The target is a DUF413 domain-containing protein from Ferrimonas. Its site is a patch of helices and loops, with a cluster of arginines at one end, exposed backbone and threonines in the middle, and a lysine-bearing helix at the other end. The binder is a 73-residue minibinder that lays two helices across this patch. All structures and changes in binding described here are computed, and none has been measured.

Target sequence: MSASQSFSCVQKFFDDRHFPRGFRRSGSFTITEADLLESCGFAMQELSEGKREPICPEEEAFVQFAQGARPAETQLEKIWAKYLKASKGKRIHTVGNAAPSTGGRAPAKSVAALTAE

Starting binder sequence: SHMTRKERENYLWDLAERKYYREILRLNNAYNYYMQLIMEGYEEEYQKKIDKIIAEWARLYKKMEREVERALQ

Co-folded model of the target and the binder:
């Protein structure tokens, strides 16, 4: 039951400081990986920061991974580890790494707003 | 219509992704195929294929980046 809601959130995840052209156009993420990071990244960030309680075994395992108790094993965990490494090769710095969005700041939306004809 | 510099850059990226569309789809479809096999328990053989696909993805996008930069001058 709760597995269908794992890492759910309404807000898209982005990081314009480290990925000014978005995740896919950085070359570090395939389309599938970029879509997962955009869809789940806000939830992953909140779980890693303790701002969200895990609600299923997958989220519980993710929290253990983010705290360093487990290696990255799932696809999302590997994507999150890659994101942290690609965003400057730092230790795990999840606090304040991505600003909460109002839900309207997907990478493609900024272009569409500028080219309305 | 008139384009700002940022809009022109994004347009050129859209063109580059269209130019390499078949290779982009092939790599992403291959990623999805091997990732599915990993989730079904065939992990060790297919993780290396995933790593190779990601490296090919990175090379393709770097190639496109150079083309866009040249077009922007």
């Amino acid at each position: 039951m709760s597995a269908s809601q794992s890492f759910s959130c309404v807000q898209k995840f982005f990081d314009d400081r480290h990925f000014p052209r978005g995740f896919r156009r950085s070359g570090s993420f395939t389309i599938t990986e970029a879509d997962l990071l955009e869809s789940c990244g806000f939830a992953m960030q909140e779980l890693s920061e303790g701002k969200r309680e895990p609600i299923c075994p997958e989220e519980e395992a993710f929290v253990q991974f983010a705290q360093g108790a487990r290696p990255a094993e799932t696809q999302l965990e590997k994507i999150w580890a890659k994101y942290l490494k690609a965003s400057k090769g730092k230790r795990i710095h999840t606090v304040g790494n991505a600003a909460p969005s109002t839900g309207g700041r997907a990478p493609a939306k900024s272009v569409a707003a500028l080219t309305a004809e | 219509s008139h384009m700002t510099r940022k809009e022109r850059e994004n347009y050129l990226w859209d063109l580059a992704e269209r130019k390499y569309y078949r290779e982009i789809l092939r790599l992403n479809n291959a990623y999805n195929y091997y990732m599915q096999l990993i989730m079904e328990g065939y992990e060790e053989e297919y993780q290396k294929k995933i790593d190779k696909i990601i490296a090919e993805w990175a090379r393709l996008y770097k190639k496109m980046e150079r083309e866009v930069e040249r077009a922007l001058q």

The starting binder serves as the working design, against which each new design is compared until one outranks it. The first substitution, Ser1Arg, is predicted to leave binding about the same. Neither side chain at the binder's N-terminus makes lasting contact with the target. A salt bridge appears elsewhere, between binder Glu43 and target Lys78, without evident benefit, and Ser1 stays.

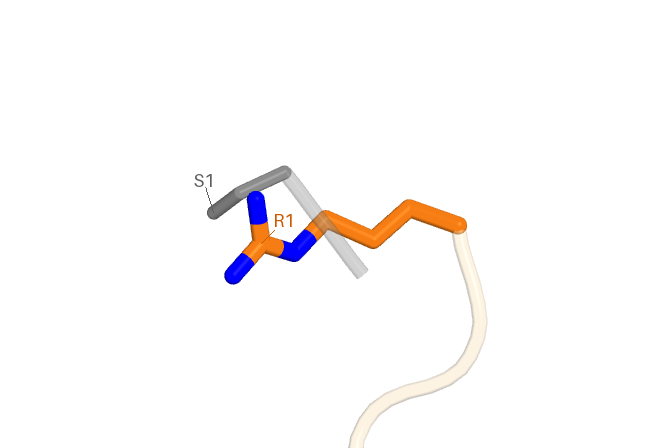
Ser1Arg, with the old side chain in gray and the new in orange; target residues, blue in the close-ups, are too distant to be drawn here. These views use one predicted model apiece and draw its polar contacts as dashes; only those that persist from model to model count as bonds in the text.

Asn10Asp and Leu25Met, made together in the first helix, are predicted to improve binding. Asp10 only grazes target Arg25, as the asparagine did, but brings a complementary charge near it. Met25 brushes target Ile31 and Val111, where the leucine had no regular partner, and binder Asp14 and Glu17 now rest against target Leu114. The gain cannot be assigned to either substitution alone, and both enter the working design.

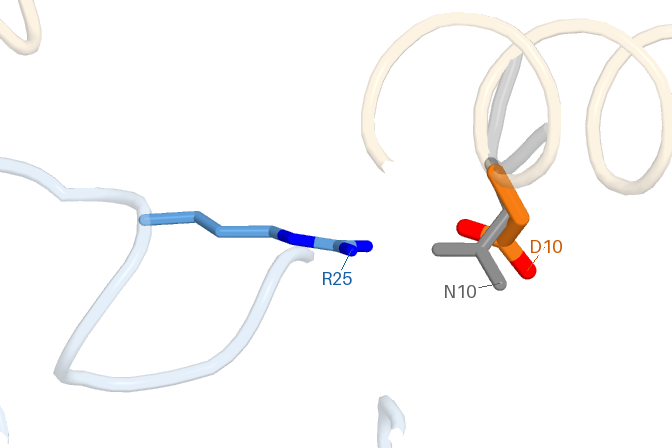
Asn10Asp beside target Arg25, with the old binder laid onto the new pose.

Ala58Leu, in the second helix, makes little difference to predicted binding. The leucine sits against target Gly27, which the alanine scarcely reached. There seems to be room for the extra bulk but little reward for it, so Ala58 is retained.

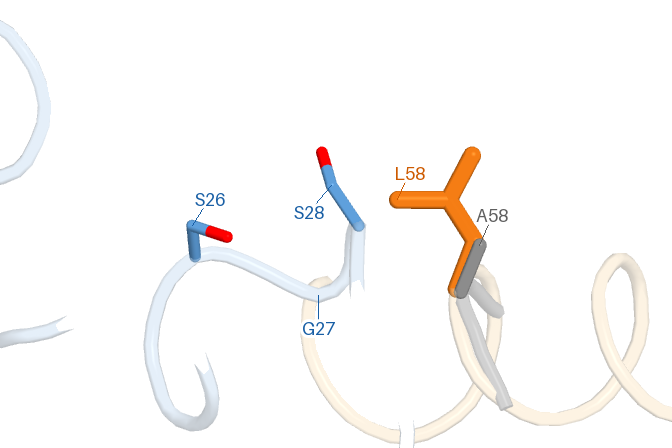
Ala58Leu with target Ser26, Gly27 and Ser28.

With Asn28Met, the modelled interface deteriorates sharply. From the first helix, Asn28 hydrogen-bonds to target Thr30 and Thr32 and to the backbone of Ile31 and Thr32. Methionine keeps the packing against target Ile31 but makes none of these bonds, probably leaving polar groups covered and without partners. The asparagine stays.

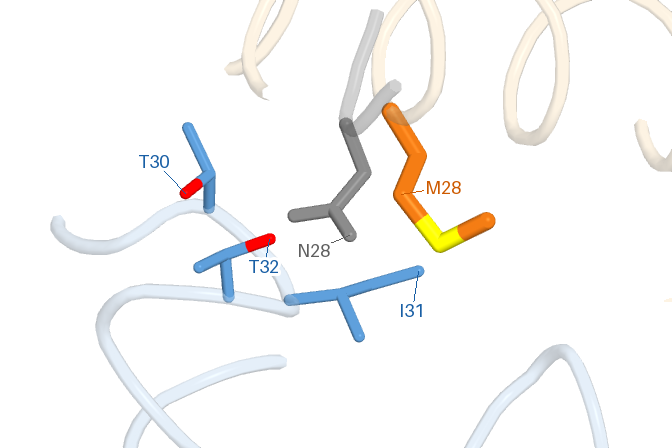
Asn28Met with target Thr30, Ile31 and Thr32.

Asp14Glu is computed to be neutral and is not kept. The longer acid, on the first helix, still lies against target Leu114 but loses the salt bridge to target Arg25. Binder Asp10 takes up a bridge to that arginine, which may compensate.

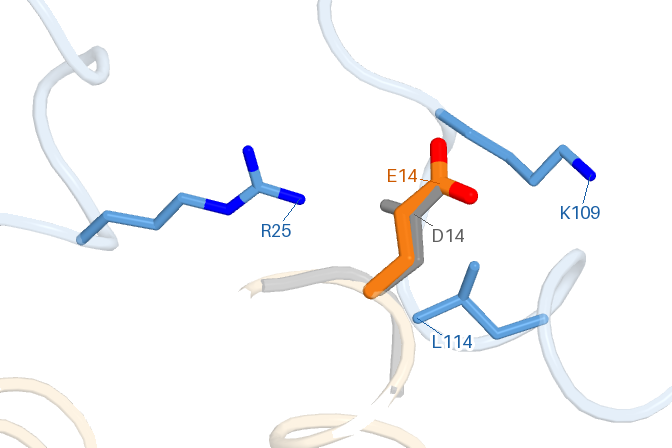
Asp14Glu with target Arg25, Lys109 and Leu114.

The Trp13Gln design is predicted to bind more weakly. Trp13, in the first helix, lies against target Arg21 and Arg25, whereas glutamine reaches only Arg25. A broad aromatic ring suits arginine's flat, charged head and long aliphatic stem, and losing that surface probably explains the cost. Trp13 is retained.

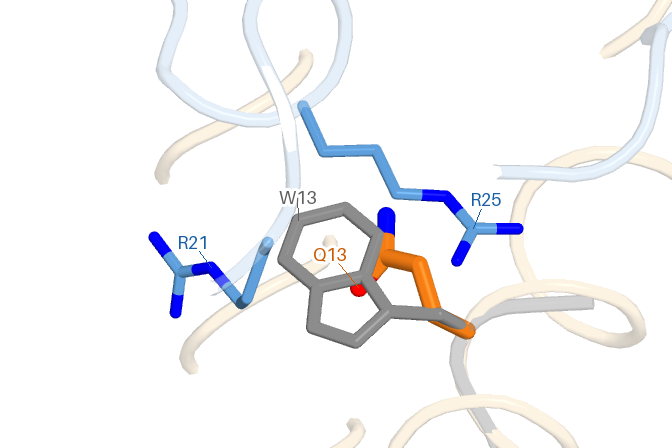
Trp13Gln with target Arg21 and Arg25.

Combining Asn28Met with Trp57Leu is predicted to impair binding severely. In the working design, Asn28 bonds to the target's Thr30 to Thr32 segment, while Trp57 on the second helix covers target Gly27, Phe29, Thr30 and Ile31. The new design cannot be placed reliably on the target and is dropped. Since Asn28Met is very unfavorable by itself, this says little about leucine at 57.

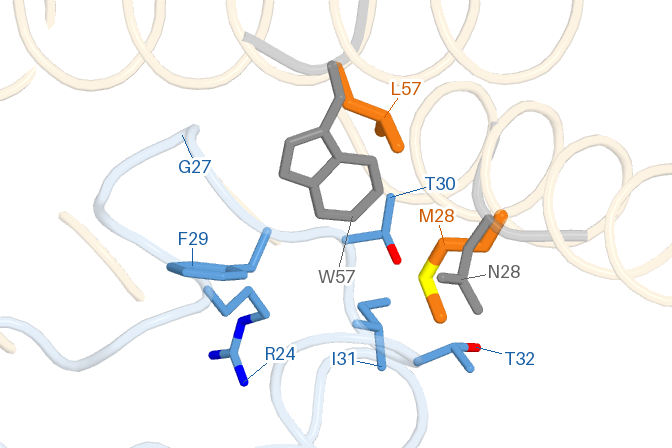
Asn28Met and Trp57Leu laid onto the earlier pose, with target Arg24, Gly27 and Phe29 through Thr32.

Tyr61Asp is computed to be strongly unfavorable. Tyr61, on the second helix, nestles against target Arg24, Arg25 and Gly27, and with aspartate no dependable binding geometry emerges. An acid might seem a natural partner for arginines, but its charge apparently cannot replace the ring's reach and packing surface. The tyrosine stays.

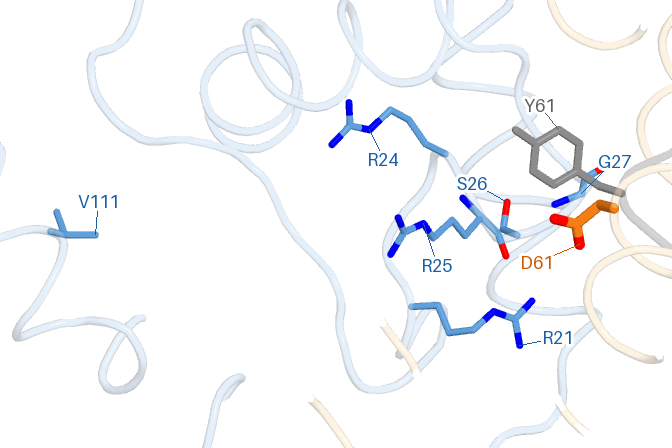
Tyr61Asp with target Arg21, Arg24 through Gly27, and Val111.

Asn32Leu is predicted to diminish binding and is set aside. Leucine still touches target Thr32 but cannot hydrogen-bond to it as the asparagine does. One helical turn away, binder Asn28 also loses its bonds to target Thr30 and the Ile31 backbone, which suggests that Asn32 helps keep its neighbor in register.

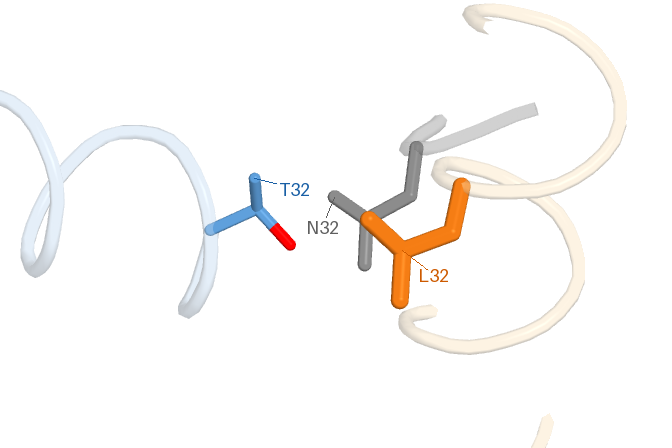
Asn32Leu beside target Thr32.

A design carrying Asp10Gln and Tyr61Glu is predicted to bind far more weakly, and neither substitution is kept. Its placement is too uncertain for new contacts to be read. Asp10 only skims target Arg25, while Tyr61 packs against target Arg24, Arg25 and Gly27. The lost ring is the likelier cause, given Tyr61Asp, although this pair does not isolate it.

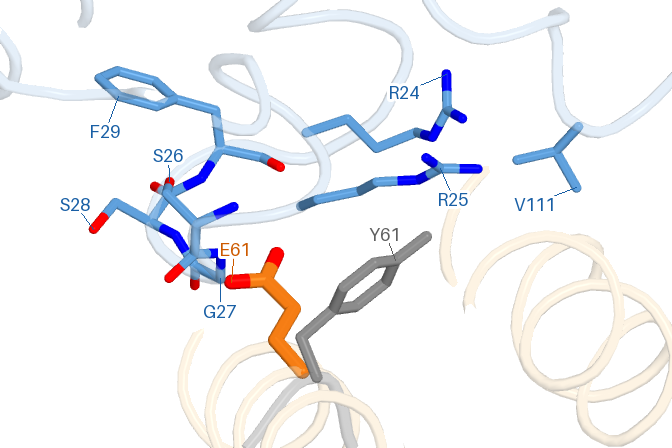
Tyr61Glu laid onto the earlier pose, with target Arg24 through Phe29 and Val111.

Glu17Asp leaves predicted binding essentially unchanged. The shorter acid, in the first helix, preserves the salt bridges to target Arg24 and Arg25, though it no longer packs along Arg25. Side-chain length seems to matter little here while the charge pairing survives. The working design keeps Glu17.

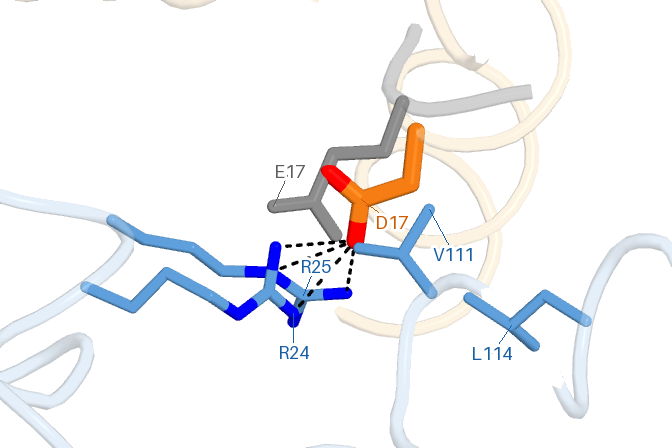
Glu17Asp with target Arg24, Arg25, Val111 and Leu114.

Trp57Asn is predicted to boost binding. The tryptophan spreads over target Gly27, Phe29, Thr30 and Ile31 and hydrogen-bonds to the Phe29 backbone. Asparagine gives up that packing but bonds to the backbone of both Gly27 and Phe29, and binder Ala58 gains a backbone-to-backbone hydrogen bond with target Gly27. The small amide probably lets the helix settle closer to the target loop. Asn57 joins the working design.

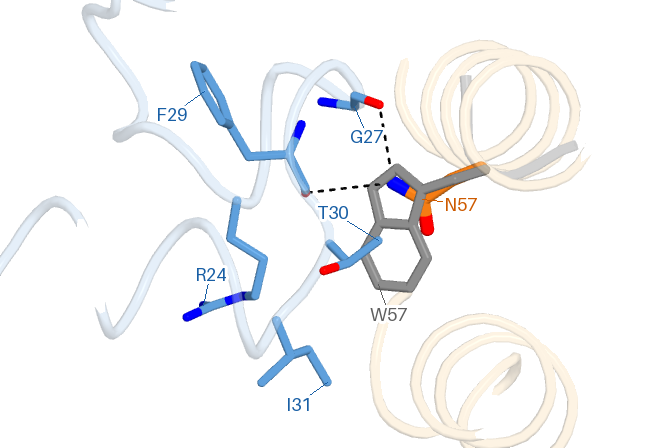
Trp57Asn with target Arg24, Gly27, Phe29, Thr30 and Ile31.

With Ile54Phe, the modelled interface improves. The isoleucine, on the second helix, makes only glancing contacts, while phenylalanine packs against target Thr30, Glu33 and Lys82. These residues are polar, but their methyl and methylene groups offer a ring somewhere to rest, and it plausibly fills a loosely packed space. Binder Met35 also gains contact with target Lys78, while binder Tyr31 loses its hydrogen bond to target Glu33. Phe54 is carried forward.

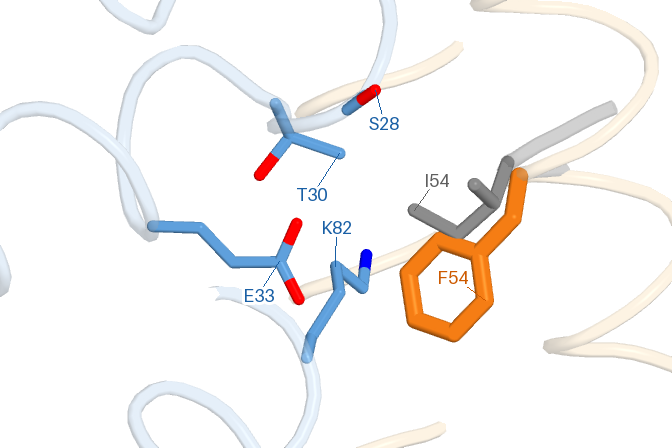
Ile54Phe with target Ser28, Thr30, Glu33 and Lys82.

Together, Asn28Trp and Gln47Tyr are computed to be highly unfavorable. No trustworthy complex is obtained, and the pair is discarded. Gln47, in the second helix, has no regular target partner in the working design, so suspicion falls on position 28, where a bulky indole is unlikely to reproduce the amide's hydrogen bonds. A contribution from Tyr47 cannot be excluded.

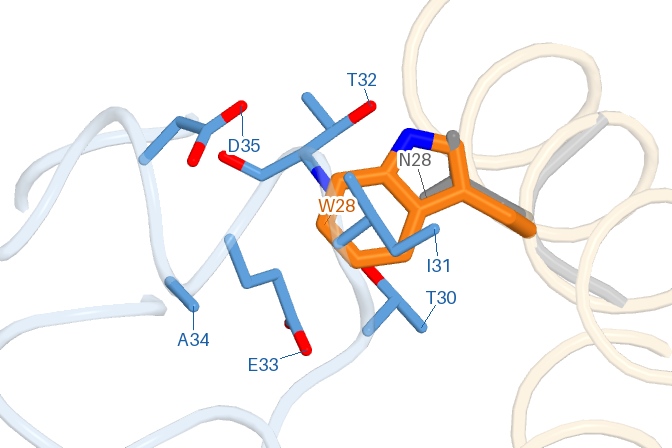
Asn28Trp laid onto the earlier pose, with target Thr30 through Asp35.

Asp10Asn restores the starting residue and has no appreciable effect on predicted binding. The salt bridge that Asp10 now makes with target Arg25 becomes a hydrogen bond, and the binder shifts on the target. This hints that Met25 mattered more in the earlier pair, though the surrounding interface has since changed. Asp10 stays.

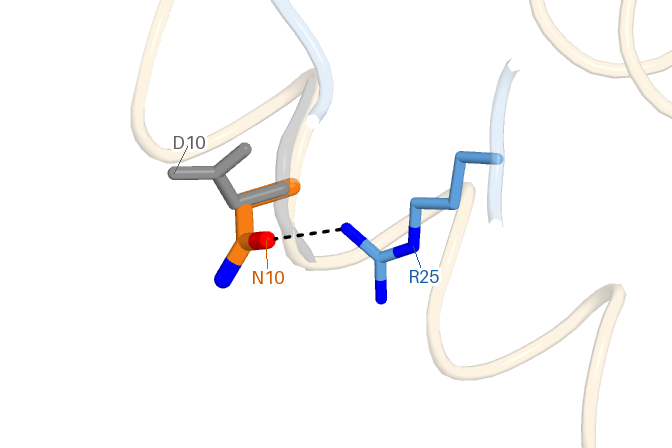
Asp10Asn beside target Arg25.

The Glu9Leu design is predicted to bind about as tightly as the working design and is not adopted. Glu9, early in the first helix, just reaches target Arg21, and leucine makes no persistent contact, as fits a position at the rim of the interface.

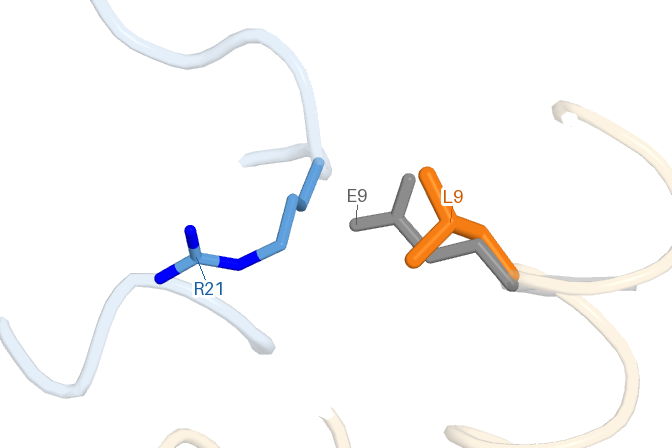
Glu9Leu near target Arg21.

Glu65Trp is computed to be roughly neutral. Late in the second helix, a salt bridge to target Arg21 gives way to packing against the same residue. Arginine can pair with an acid or an aromatic ring, and here the exchange appears even. Glu65 remains.

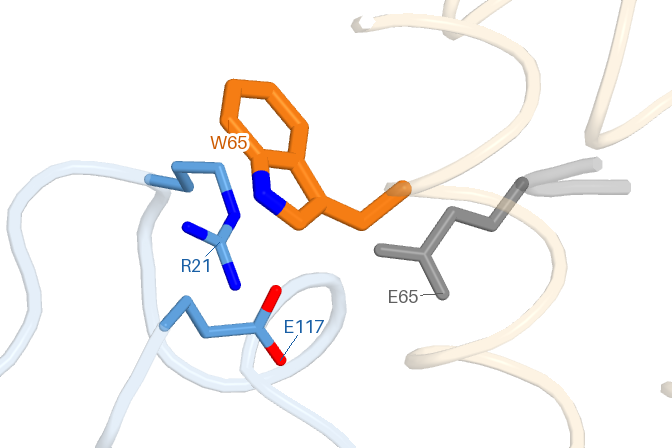
Glu65Trp with target Arg21 and Glu117.

Asp14Glu, now in a binder carrying Phe54 and Asn57, again leaves predicted binding where it was. The salt bridge to target Arg25 fades to a marginal contact, perhaps tolerated because binder Asp10 and Glu17 also engage that arginine. Asp14 is kept.

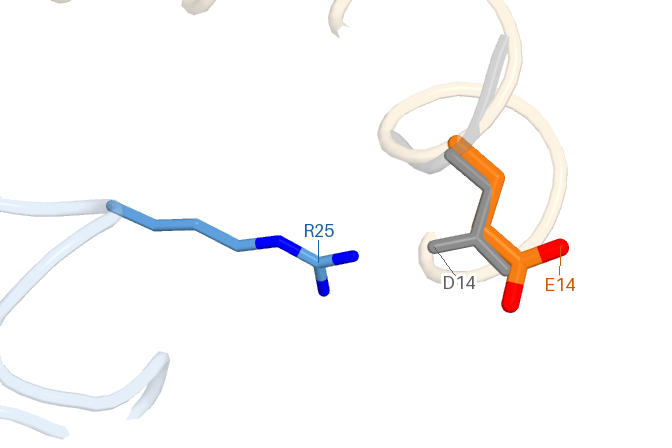
Asp14Glu beside target Arg25.

Asn28Ile is predicted to diminish binding greatly and is rejected. Like methionine, isoleucine keeps contact with target Ile31 but forfeits the hydrogen bonds to target Thr30, Thr32 and the adjoining backbone. Flexible and branched hydrophobic side chains fare alike, which points to the missing amide as the cause.

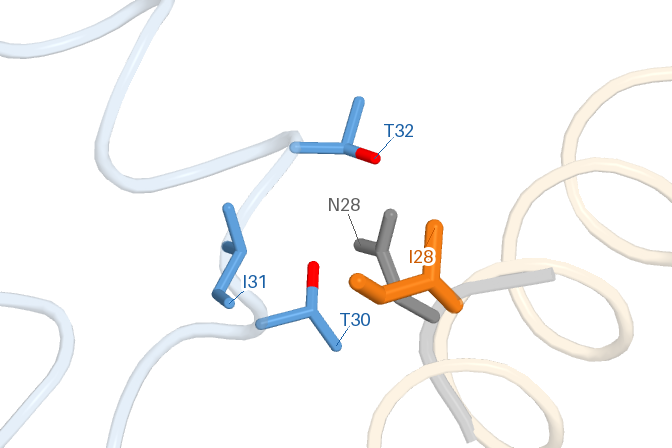
Asn28Ile with target Thr30, Ile31 and Thr32.

The best design in the series carries Asn10Asp, Leu25Met, Ile54Phe and Trp57Asn. It is predicted to bind far more tightly than the starting binder, and its interface is modelled with confidence.

Its sequence: SHMTRKEREDYLWDLAERKYYREIMRLNNAYNYYMQLIMEGYEEEYQKKIDKIFAENARLYKKMEREVERALQ

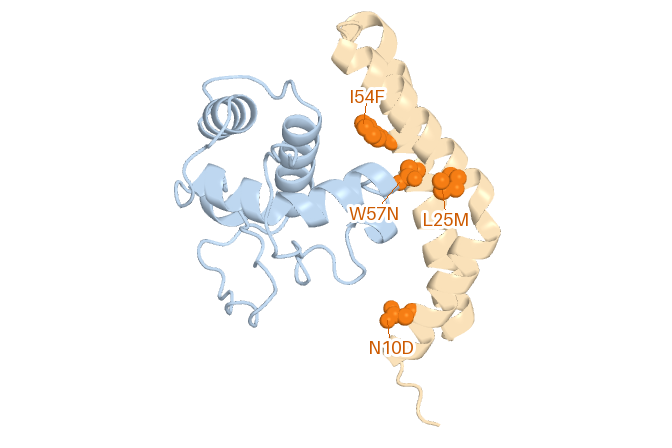
The whole final complex, with the target in pale blue, the binder in pale orange and the side chains that differ from the start as orange spheres.

At the center of this site, the predictions favor small amides that can hydrogen-bond to the target's threonines and exposed backbone. Binder Asn28 serves target Thr30 through Thr32, Asn32 supports it at Thr32, and Asn57 meets the backbone of target Gly27 and Phe29. On either side, the predictions favor aromatic rings: binder Trp13 and Tyr61 against the target's arginines, and Phe54 against target Thr30, Glu33 and Lys82.

Acids at binder positions 10, 14, 17 and 65 complement target Arg21, Arg24 and Arg25, but each tolerates the single substitutions tried, and the changes at binder positions 1, 9 and 58 offer no predicted gain. Met25 is reasonable to keep, though its contribution is never isolated. The changes to avoid are hydrophobic replacements for Asn32 and especially Asn28, an acid in place of Tyr61, and trading the Trp13 ring for a smaller polar side chain.